Mutations in a minibinder designed against Prp31

The target is the U4/U6 small nuclear ribonucleoprotein Prp31 from Myxobolidae, a component of the spliceosome; the sequence used may represent a single domain. The site is mostly helical. One stretch, from F166 to I181, mixes hydrophobic side chains with the charged D170, K172 and R174. Beside it lie a more polar patch from S104 to Y114 and a loop from G126 to F129.

Target sequence: MSLADELLADFEDLAQDTAADQPSADYEAKNLESELVKAETKKSVFLVAKLLQNPESKAIMDEISKIDIKHLLADIDTEINIVYKFLKDIYNKRFPELESLVTSASEYIQTVHYLGNVTDAVKLDGIDFLPPAIKMVVTVTASTTLGEKLTDEEMVCVNETCQYFFDLMDLKVRFLLIFII

Starting binder sequence: SEERKEALKEILRIIFSNDKDIASYLLGIYRQNSEATVASKLYYMFGDDDVTDAVIEVLKELQ

A model of the two together, with the target as the first chain:
Amino acid sequence: MSLADELLADFEDLAQDTAADQPSADYEAKNLESELVKAETKKSVFLVAKLLQNPESKAIMDEISKIDIKHLLADIDTEINIVYKFLKDIYNKRFPELESLVTSASEYIQTVHYLGNVTDAVKLDGIDFLPPAIKMVVTVTASTTLGEKLTDEEMVCVNETCQYFFDLMDLKVRFLLIFII
Amino acid sequence: SEERKEALKEILRIIFSNDKDIASYLLGIYRQNSEATVASKLYYMFGDDDVTDAVIEVLKELQ
Repeated sequence: MSLADELLADFEDLAQDTAADQPSADYEAKNLESELVKAETKKSVFLVAKLLQNPESKAIMDEISKIDIKHLLADIDTEINIVYKFLKDIYNKRFPELESLVTSASEYIQTVHYLGNVTDAVKLDGIDFLPPAIKMVVTVTASTTLGEKLTDEEMVCVNETCQYFFDLMDLKVRFLLIFII
Repeated sequence: SEERKEALKEILRIIFSNDKDIASYLLGIYRQNSEATVASKLYYMFGDDDVTDAVIEVLKELQ
């Protein structure tokens, strides 16, 4: 089976799902008719007009917008936690003590990205993004680490994982700016 | 404008207090680079002088 045949099959399945949703479209239309019938039955246009002109309608629209942004940010946070757990599972081979010393995901991943396979004193002295007390504990603990060097393949995975985390953080910052702007 | 920048700083203070990973990420970049380099990166990312300035000013407050 060629790739083109797979894509055509996927497209045909999507098209049929869309066509099969005709009852869903009719259901939504029938729901609207039901609301109009209720307004006519109670002889009250104010039920309908009140909903559209009500300040509560503005508040509902504002809440919907906030919910959409919250869902996007929550999805990014969920992905960040997955990436963080995955990185810890790989990098614990190199420096297993690190995850208990640096408990912030962002600081942990920045430390992993900076150090890579190298935990010597010169490299550790160059850490500028950690609070001084944490830097000190990390430096002392690294001299007695039980960890082992990662393979080149494991280091590629670590670097890709760190970059993906940074891409997610950049995306999160960009979503925050869209909300502000 | 100064008014827009001050408003952005208040929003950023709230965001950074509620999301320590974002604050820590940006502080890490700020601490590892010159302020000019940080400003260039932020301007490249956002294309907005007021946003760039507001972020840097809030990061200075947090360090």

The binder has 63 residues and initially meets the target through its first three helices and a connecting loop. All structures and effects described here come from computational prediction, and real binding may differ. Each trial is compared with the reference, the best design so far, which at first is the starting binder. Mutations are always in the binder.

Trial 1. S24T, in helix 2, leaves the ranking essentially unchanged. Binder S24 forms a hydrogen bond to target Q110 through its backbone, which threonine preserves. The added methyl group comes with new contacts to target S106 and E107, but these apparently add little on such a polar surface. The starting binder remains the reference.

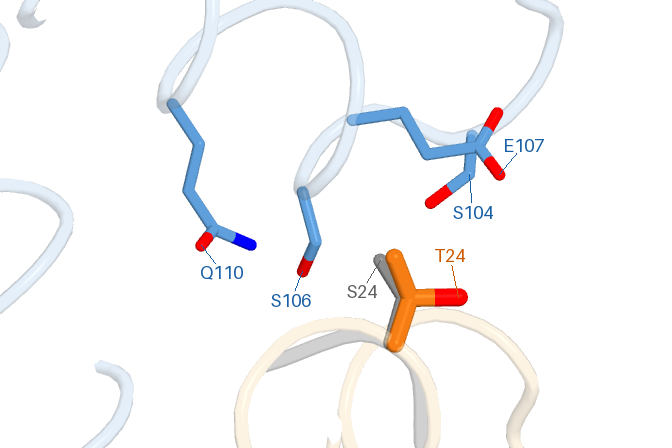
S24T near target S104, S106, E107 and Q110, with the old binder superimposed on the new pose; the old side chain is gray, the new one orange and target residues blue. These views use one predicted model apiece and draw its polar contacts as dashes; the description keeps to bonds found in a majority of the models.

Trial 2. S24K/Y25V, at adjacent positions in helix 2, gives a far poorer predicted binder. In the reference, binder Y25 lies against target F166 and M169 and forms a hydrogen bond to D170, while the backbones of S24 and Y25 bond to target Q110 and S106, respectively. The mutant cannot be placed on the target with confidence. Valine has neither the reach nor the hydroxyl of tyrosine, and lysine adds length and charge, but the trial does not separate these effects. Both mutations are dropped.

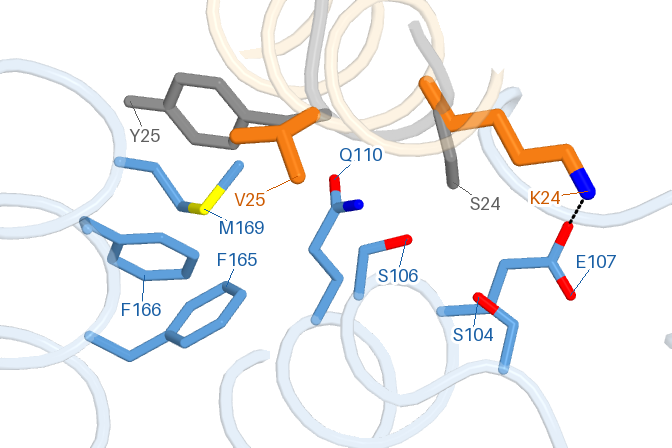
S24K/Y25V, shown with target S106, E107, Q110, F166 and M169.

Trial 3. I11L/I22L ranks about level with the reference. In helix 1, leucine at position 11 touches target I180 just as isoleucine does. In helix 2, binder I22 contacts target M169 and K172, whereas L22 retains only M169. Both exchanges preserve size and hydrophobicity while moving a branch point, which may be why the pair is tolerated. Neither is kept.

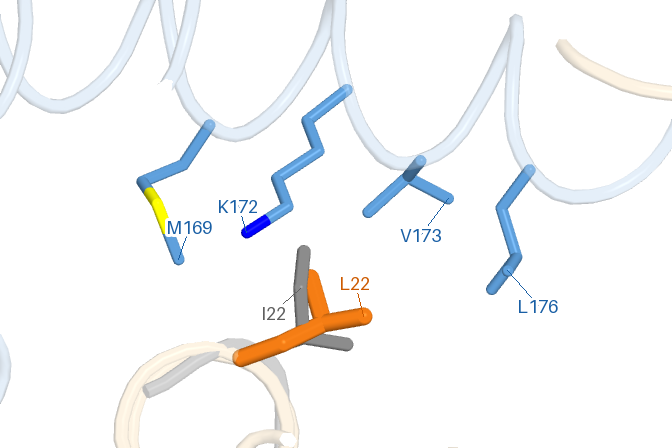
I22L among target M169, K172, V173 and L176.

Trial 4. Q32W has no appreciable effect on predicted binding. Binder Q32, in helix 2, rests against target F129, and the larger indole extends this contact to Y114 and G126. Elsewhere, binder L12 gains a contact with target L177, I15 loses its contact with I180, and D19 is no longer close to the like-charged target D77. These shifts may offset one another; in any case, covering more surface brings no net gain. Glutamine is retained.

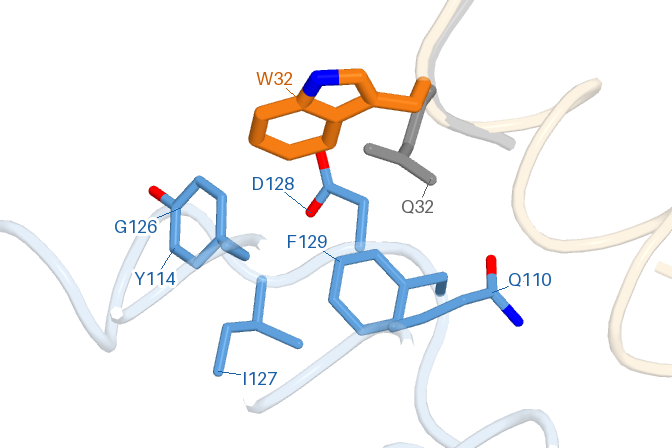
Q32W beside target Y114 and the loop from G126 to F129.

Trial 5. L8F/R31K ranks better. Binder L8, in helix 1, only grazes target I180, whereas phenylalanine reaches far enough to lie against it. In helix 2, K31 preserves both the positive charge of R31 and its contact with target D128. Binder L12 also gains a contact with target L177, while I15 loses I180. Improved hydrophobic contact at position 8 is a plausible cause, although neither mutation is tested alone. The double mutant becomes the reference.

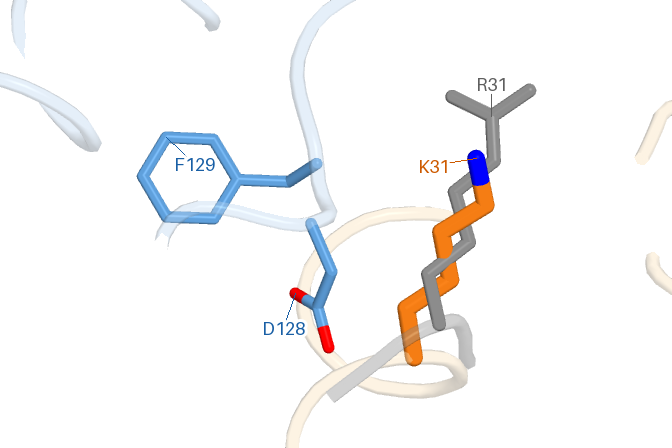
R31K with target D128 and F129.

Trial 6. With Q32E, predicted binding is weaker. In the current reference, binder Q32 forms a hydrogen bond to target D128 as well as touching F129. Glutamate has nearly the same shape and still touches F129, but it lacks the amide donor and places a negative charge near D128. Repulsion in place of a hydrogen bond probably accounts for the decline. Binder M45 also loses its contact with target V173. The mutation is discarded.

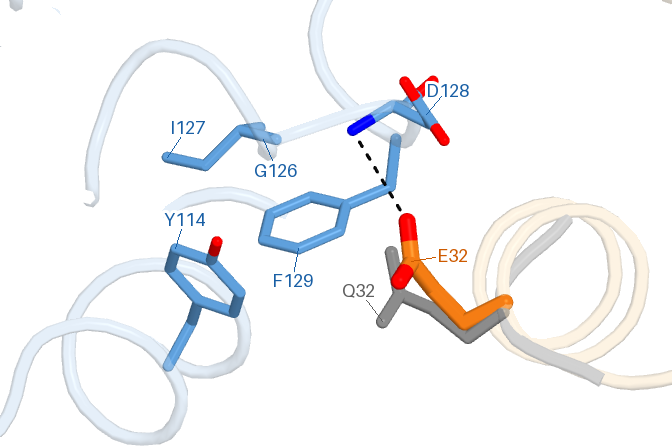
Q32E alongside target Y114, G126, I127, D128 and F129.

Trial 7. Q32N is also expected to be a weaker binder than the reference. Asparagine keeps the amide but is shorter by one methylene, and it makes no persistent contact with the target, losing both D128 and F129. Together with the tolerated tryptophan and the disfavored glutamate, this suggests that position 32 needs enough length to reach the target loop without bringing a negative charge. Q32 stays.

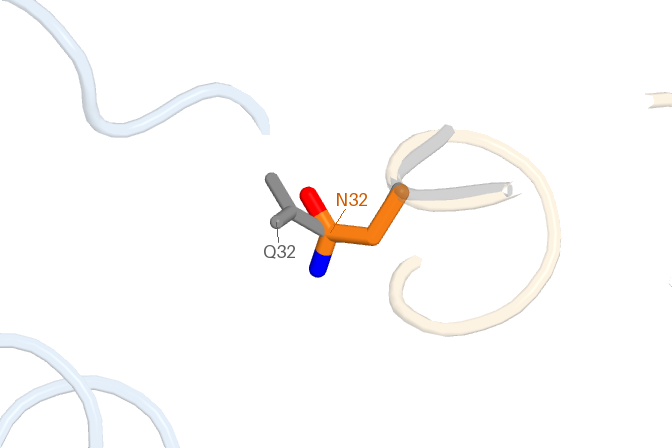
Q32N, with the old binder superimposed on the new pose and no target residue near enough to draw.

Trial 8. For D21W, the predicted effect is strongly negative. Binder D21, early in helix 2, sits against target S106 and forms hydrogen bonds to S104 and S106. With tryptophan, the prediction yields no reliable arrangement of the complex, so new contacts cannot be assigned. One possible explanation is that the large, rigid indole does not fit where helix 2 approaches the target closely. The reference is unchanged.

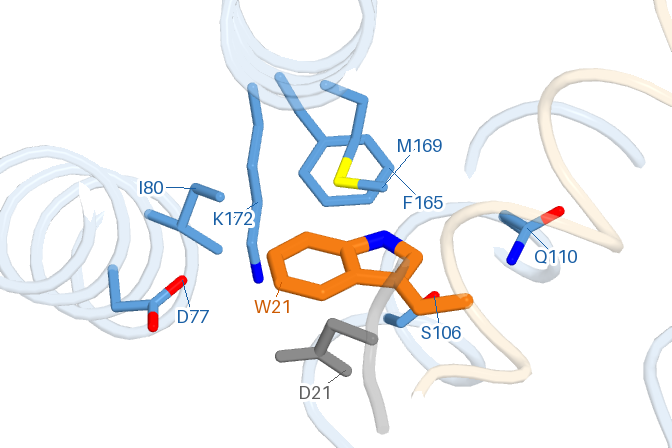
D21W, shown with target D77, I80, S106, Q110, F165, M169 and K172.

Trial 9. Y25W/G28I ranks far worse. In the reference, binder Y25 contacts target F166, M169 and D170 and forms a hydrogen bond to D170, while G28, one helical turn along, only brushes target Q110 and F129. The binding mode of the mutant is too uncertain to interpret. Tryptophan removes the phenolic hydroxyl and enlarges the ring, and isoleucine adds a branched side chain where there was none. Either could disturb the seating of helix 2, and neither is carried forward.

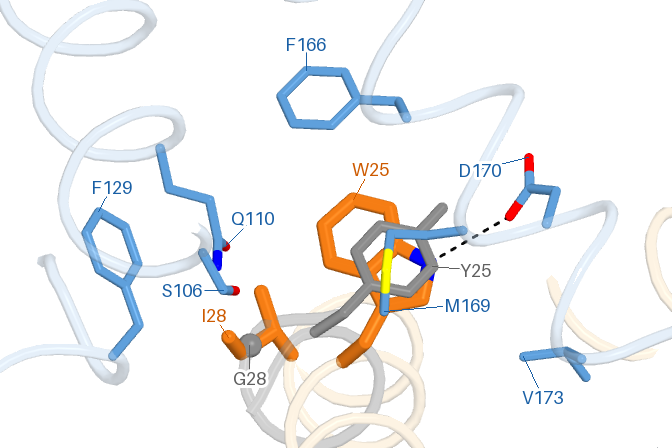
Y25W/G28I with target S106, Q110, F129, F166, M169, D170 and V173.

Trial 10. Y25F makes predicted binding much weaker. The mutation removes only the hydroxyl of binder Y25, yet the model no longer settles on a dependable pose. The ring that could lie against target F166 and M169 is still present, which points to the hydrogen bond with target D170 as an anchor for the complex. The valine and tryptophan variants also lack this hydroxyl, consistent with that reading, although each includes a second mutation. Tyrosine is kept.

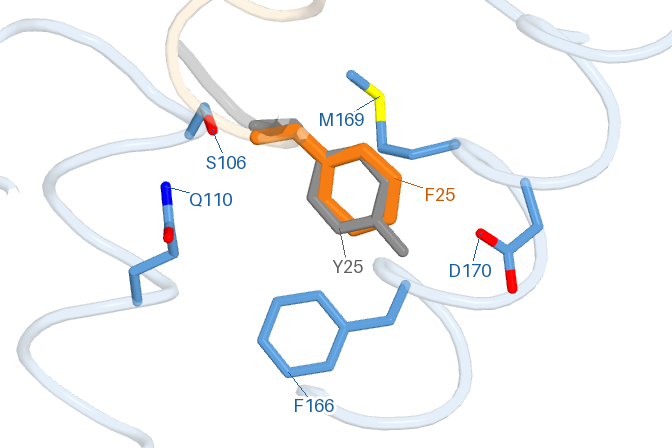
Y25F near target S106, Q110, F166, M169 and D170.

Trial 11. D21L gives a far better predicted binder. Leucine gives up the hydrogen bonds of binder D21 to target S104 and S106, but stays against S106 and adds a hydrophobic contact with M169. Further along helix 2, binder K31 shifts from target D128 to F129, Q32 gains hydrogen bonds to the backbones of target G126 and D128, and S24 loses its backbone bond to Q110. Position 21 thus appears to suit a medium-sized nonpolar side chain, perhaps because it avoids the cost of partly burying a carboxylate. The earlier result with tryptophan then more likely reflects size or shape than lost hydrogen bonds. D21L joins L8F/R31K in the reference.

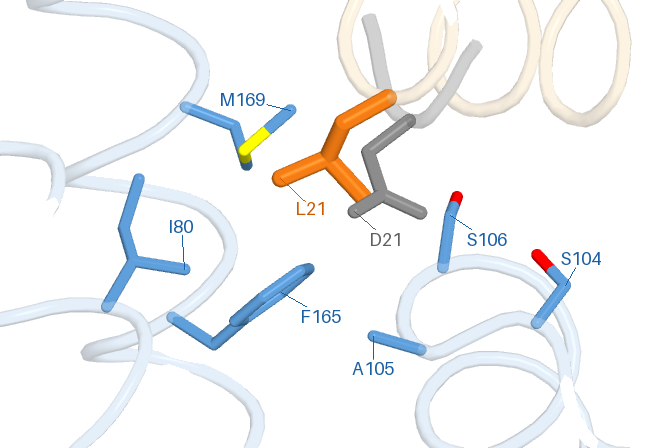
D21L among target I80, S104, A105, S106, F165 and M169.

Trial 12. The predicted effect of E3A is neutral. Position 3 lies near the start of helix 1, and neither glutamate nor alanine makes lasting contact with the target. Removing a charge away from the interface appears to matter little, and the mutation is not adopted.

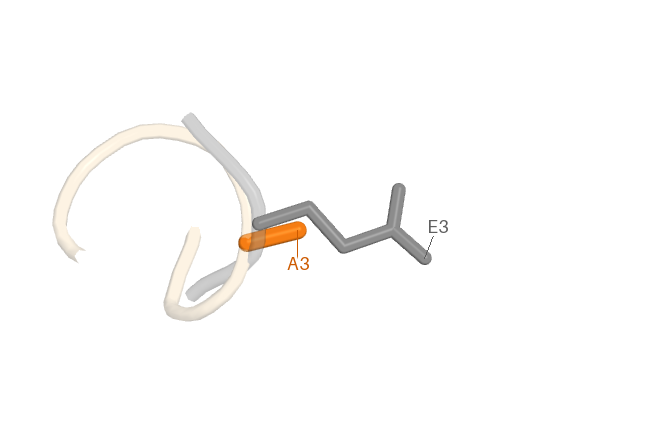
E3A, with no target residue close enough to be shown.

Trial 13. F46V is expected to be a much stronger binder. Binder F46, in helix 3, contacts target V173, L177 and I181; valine keeps the latter two and gives up V173. Around it, binder F8 and D48 come into contact with target I181, and the backbone of binder M45 forms a hydrogen bond to target R174, while binder L12 loses L177. The smaller side chain may let the binder settle more closely against the target helix, so that its neighbors gain more than position 46 loses. F46V is added to the reference.

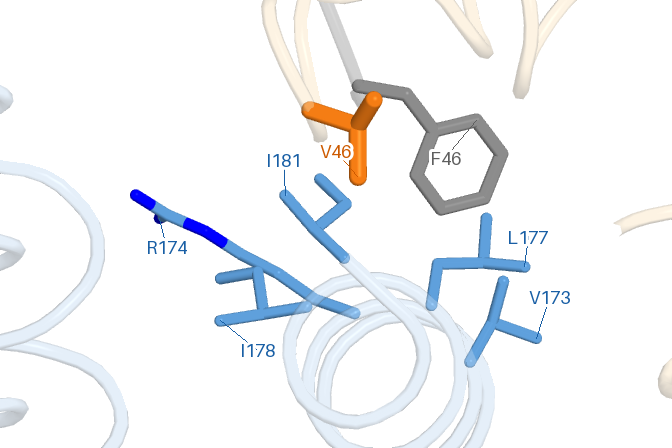
F46V facing target V173, R174, L177, I178 and I181.

Trial 14. I22V ranks about the same as the reference. Binder I22 now touches target M169, K172, V173 and L176, of which the shorter valine retains K172 and L176. The contacts alone do not explain why this loss costs so little. As with leucine earlier, a modest aliphatic change is tolerated here without benefit, and I22 remains.

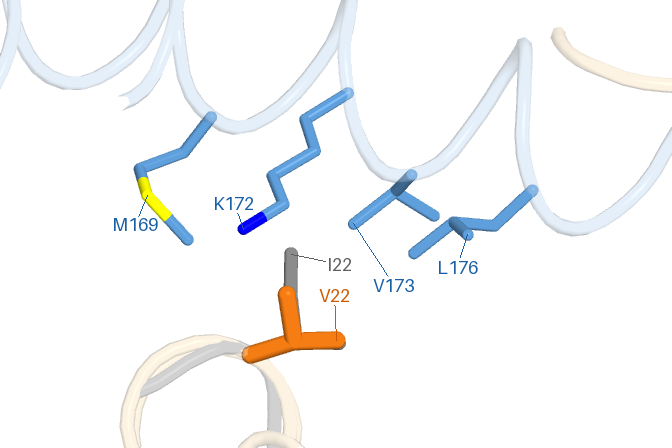
I22V with target M169, K172, V173 and L176.

Trial 15. L42I leaves predicted binding about where it was. Binder L42, in helix 3, makes only marginal contact with target L177, and the same holds for isoleucine. Exchanging these isomers presumably changes little that the target encounters. The mutation is not kept.

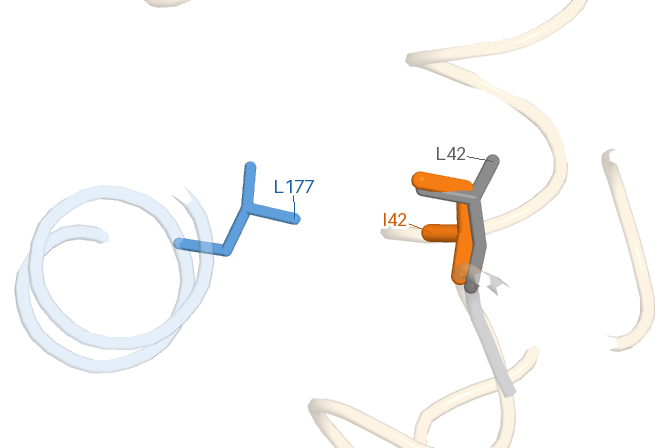
L42I and target L177.

The best design overall is L8F/D21L/R31K/F46V, obtained in trial 13. It ranks far better than the starting binder, and its interface is predicted with confidence.

Final binder sequence: SEERKEAFKEILRIIFSNDKLIASYLLGIYKQNSEATVASKLYYMVGDDDVTDAVIEVLKELQ

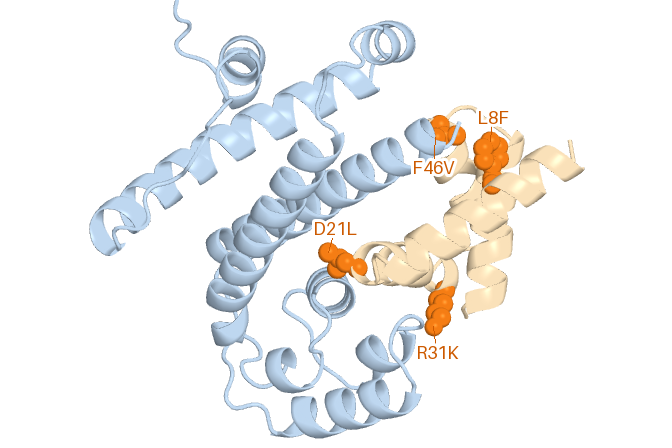
The final complex, with the target in pale blue, the binder in pale orange and side chains that differ from the start as orange spheres.

The predictions favor a binder that covers the hydrophobic face of the target from F166 to I181 and secures it with polar contacts. Binder position 25 calls for tyrosine, with its ring against target F166, M169 and V173 and its hydroxyl available to D170. Leucine is preferred at position 21, against target A105, S106 and M169, and valine at position 46, against L177 and I181. Binder F8, I11 and L12 cover target I180, V51 and V55 add contacts with L177, and position 22 accepts isoleucine, valine or, in the pair tested, leucine. Position 32 suits a long, uncharged side chain such as glutamine, which reaches the target loop from G126 to F129. In the final model, binder D19 and K41 also form salt bridges with target K172 and D170, respectively, although neither is tested by mutation. The predictions disfavor removing the Y25 hydroxyl, placing large aromatic rings at positions 21 or 46, shortening residue 32, and bringing a negative charge next to target D128.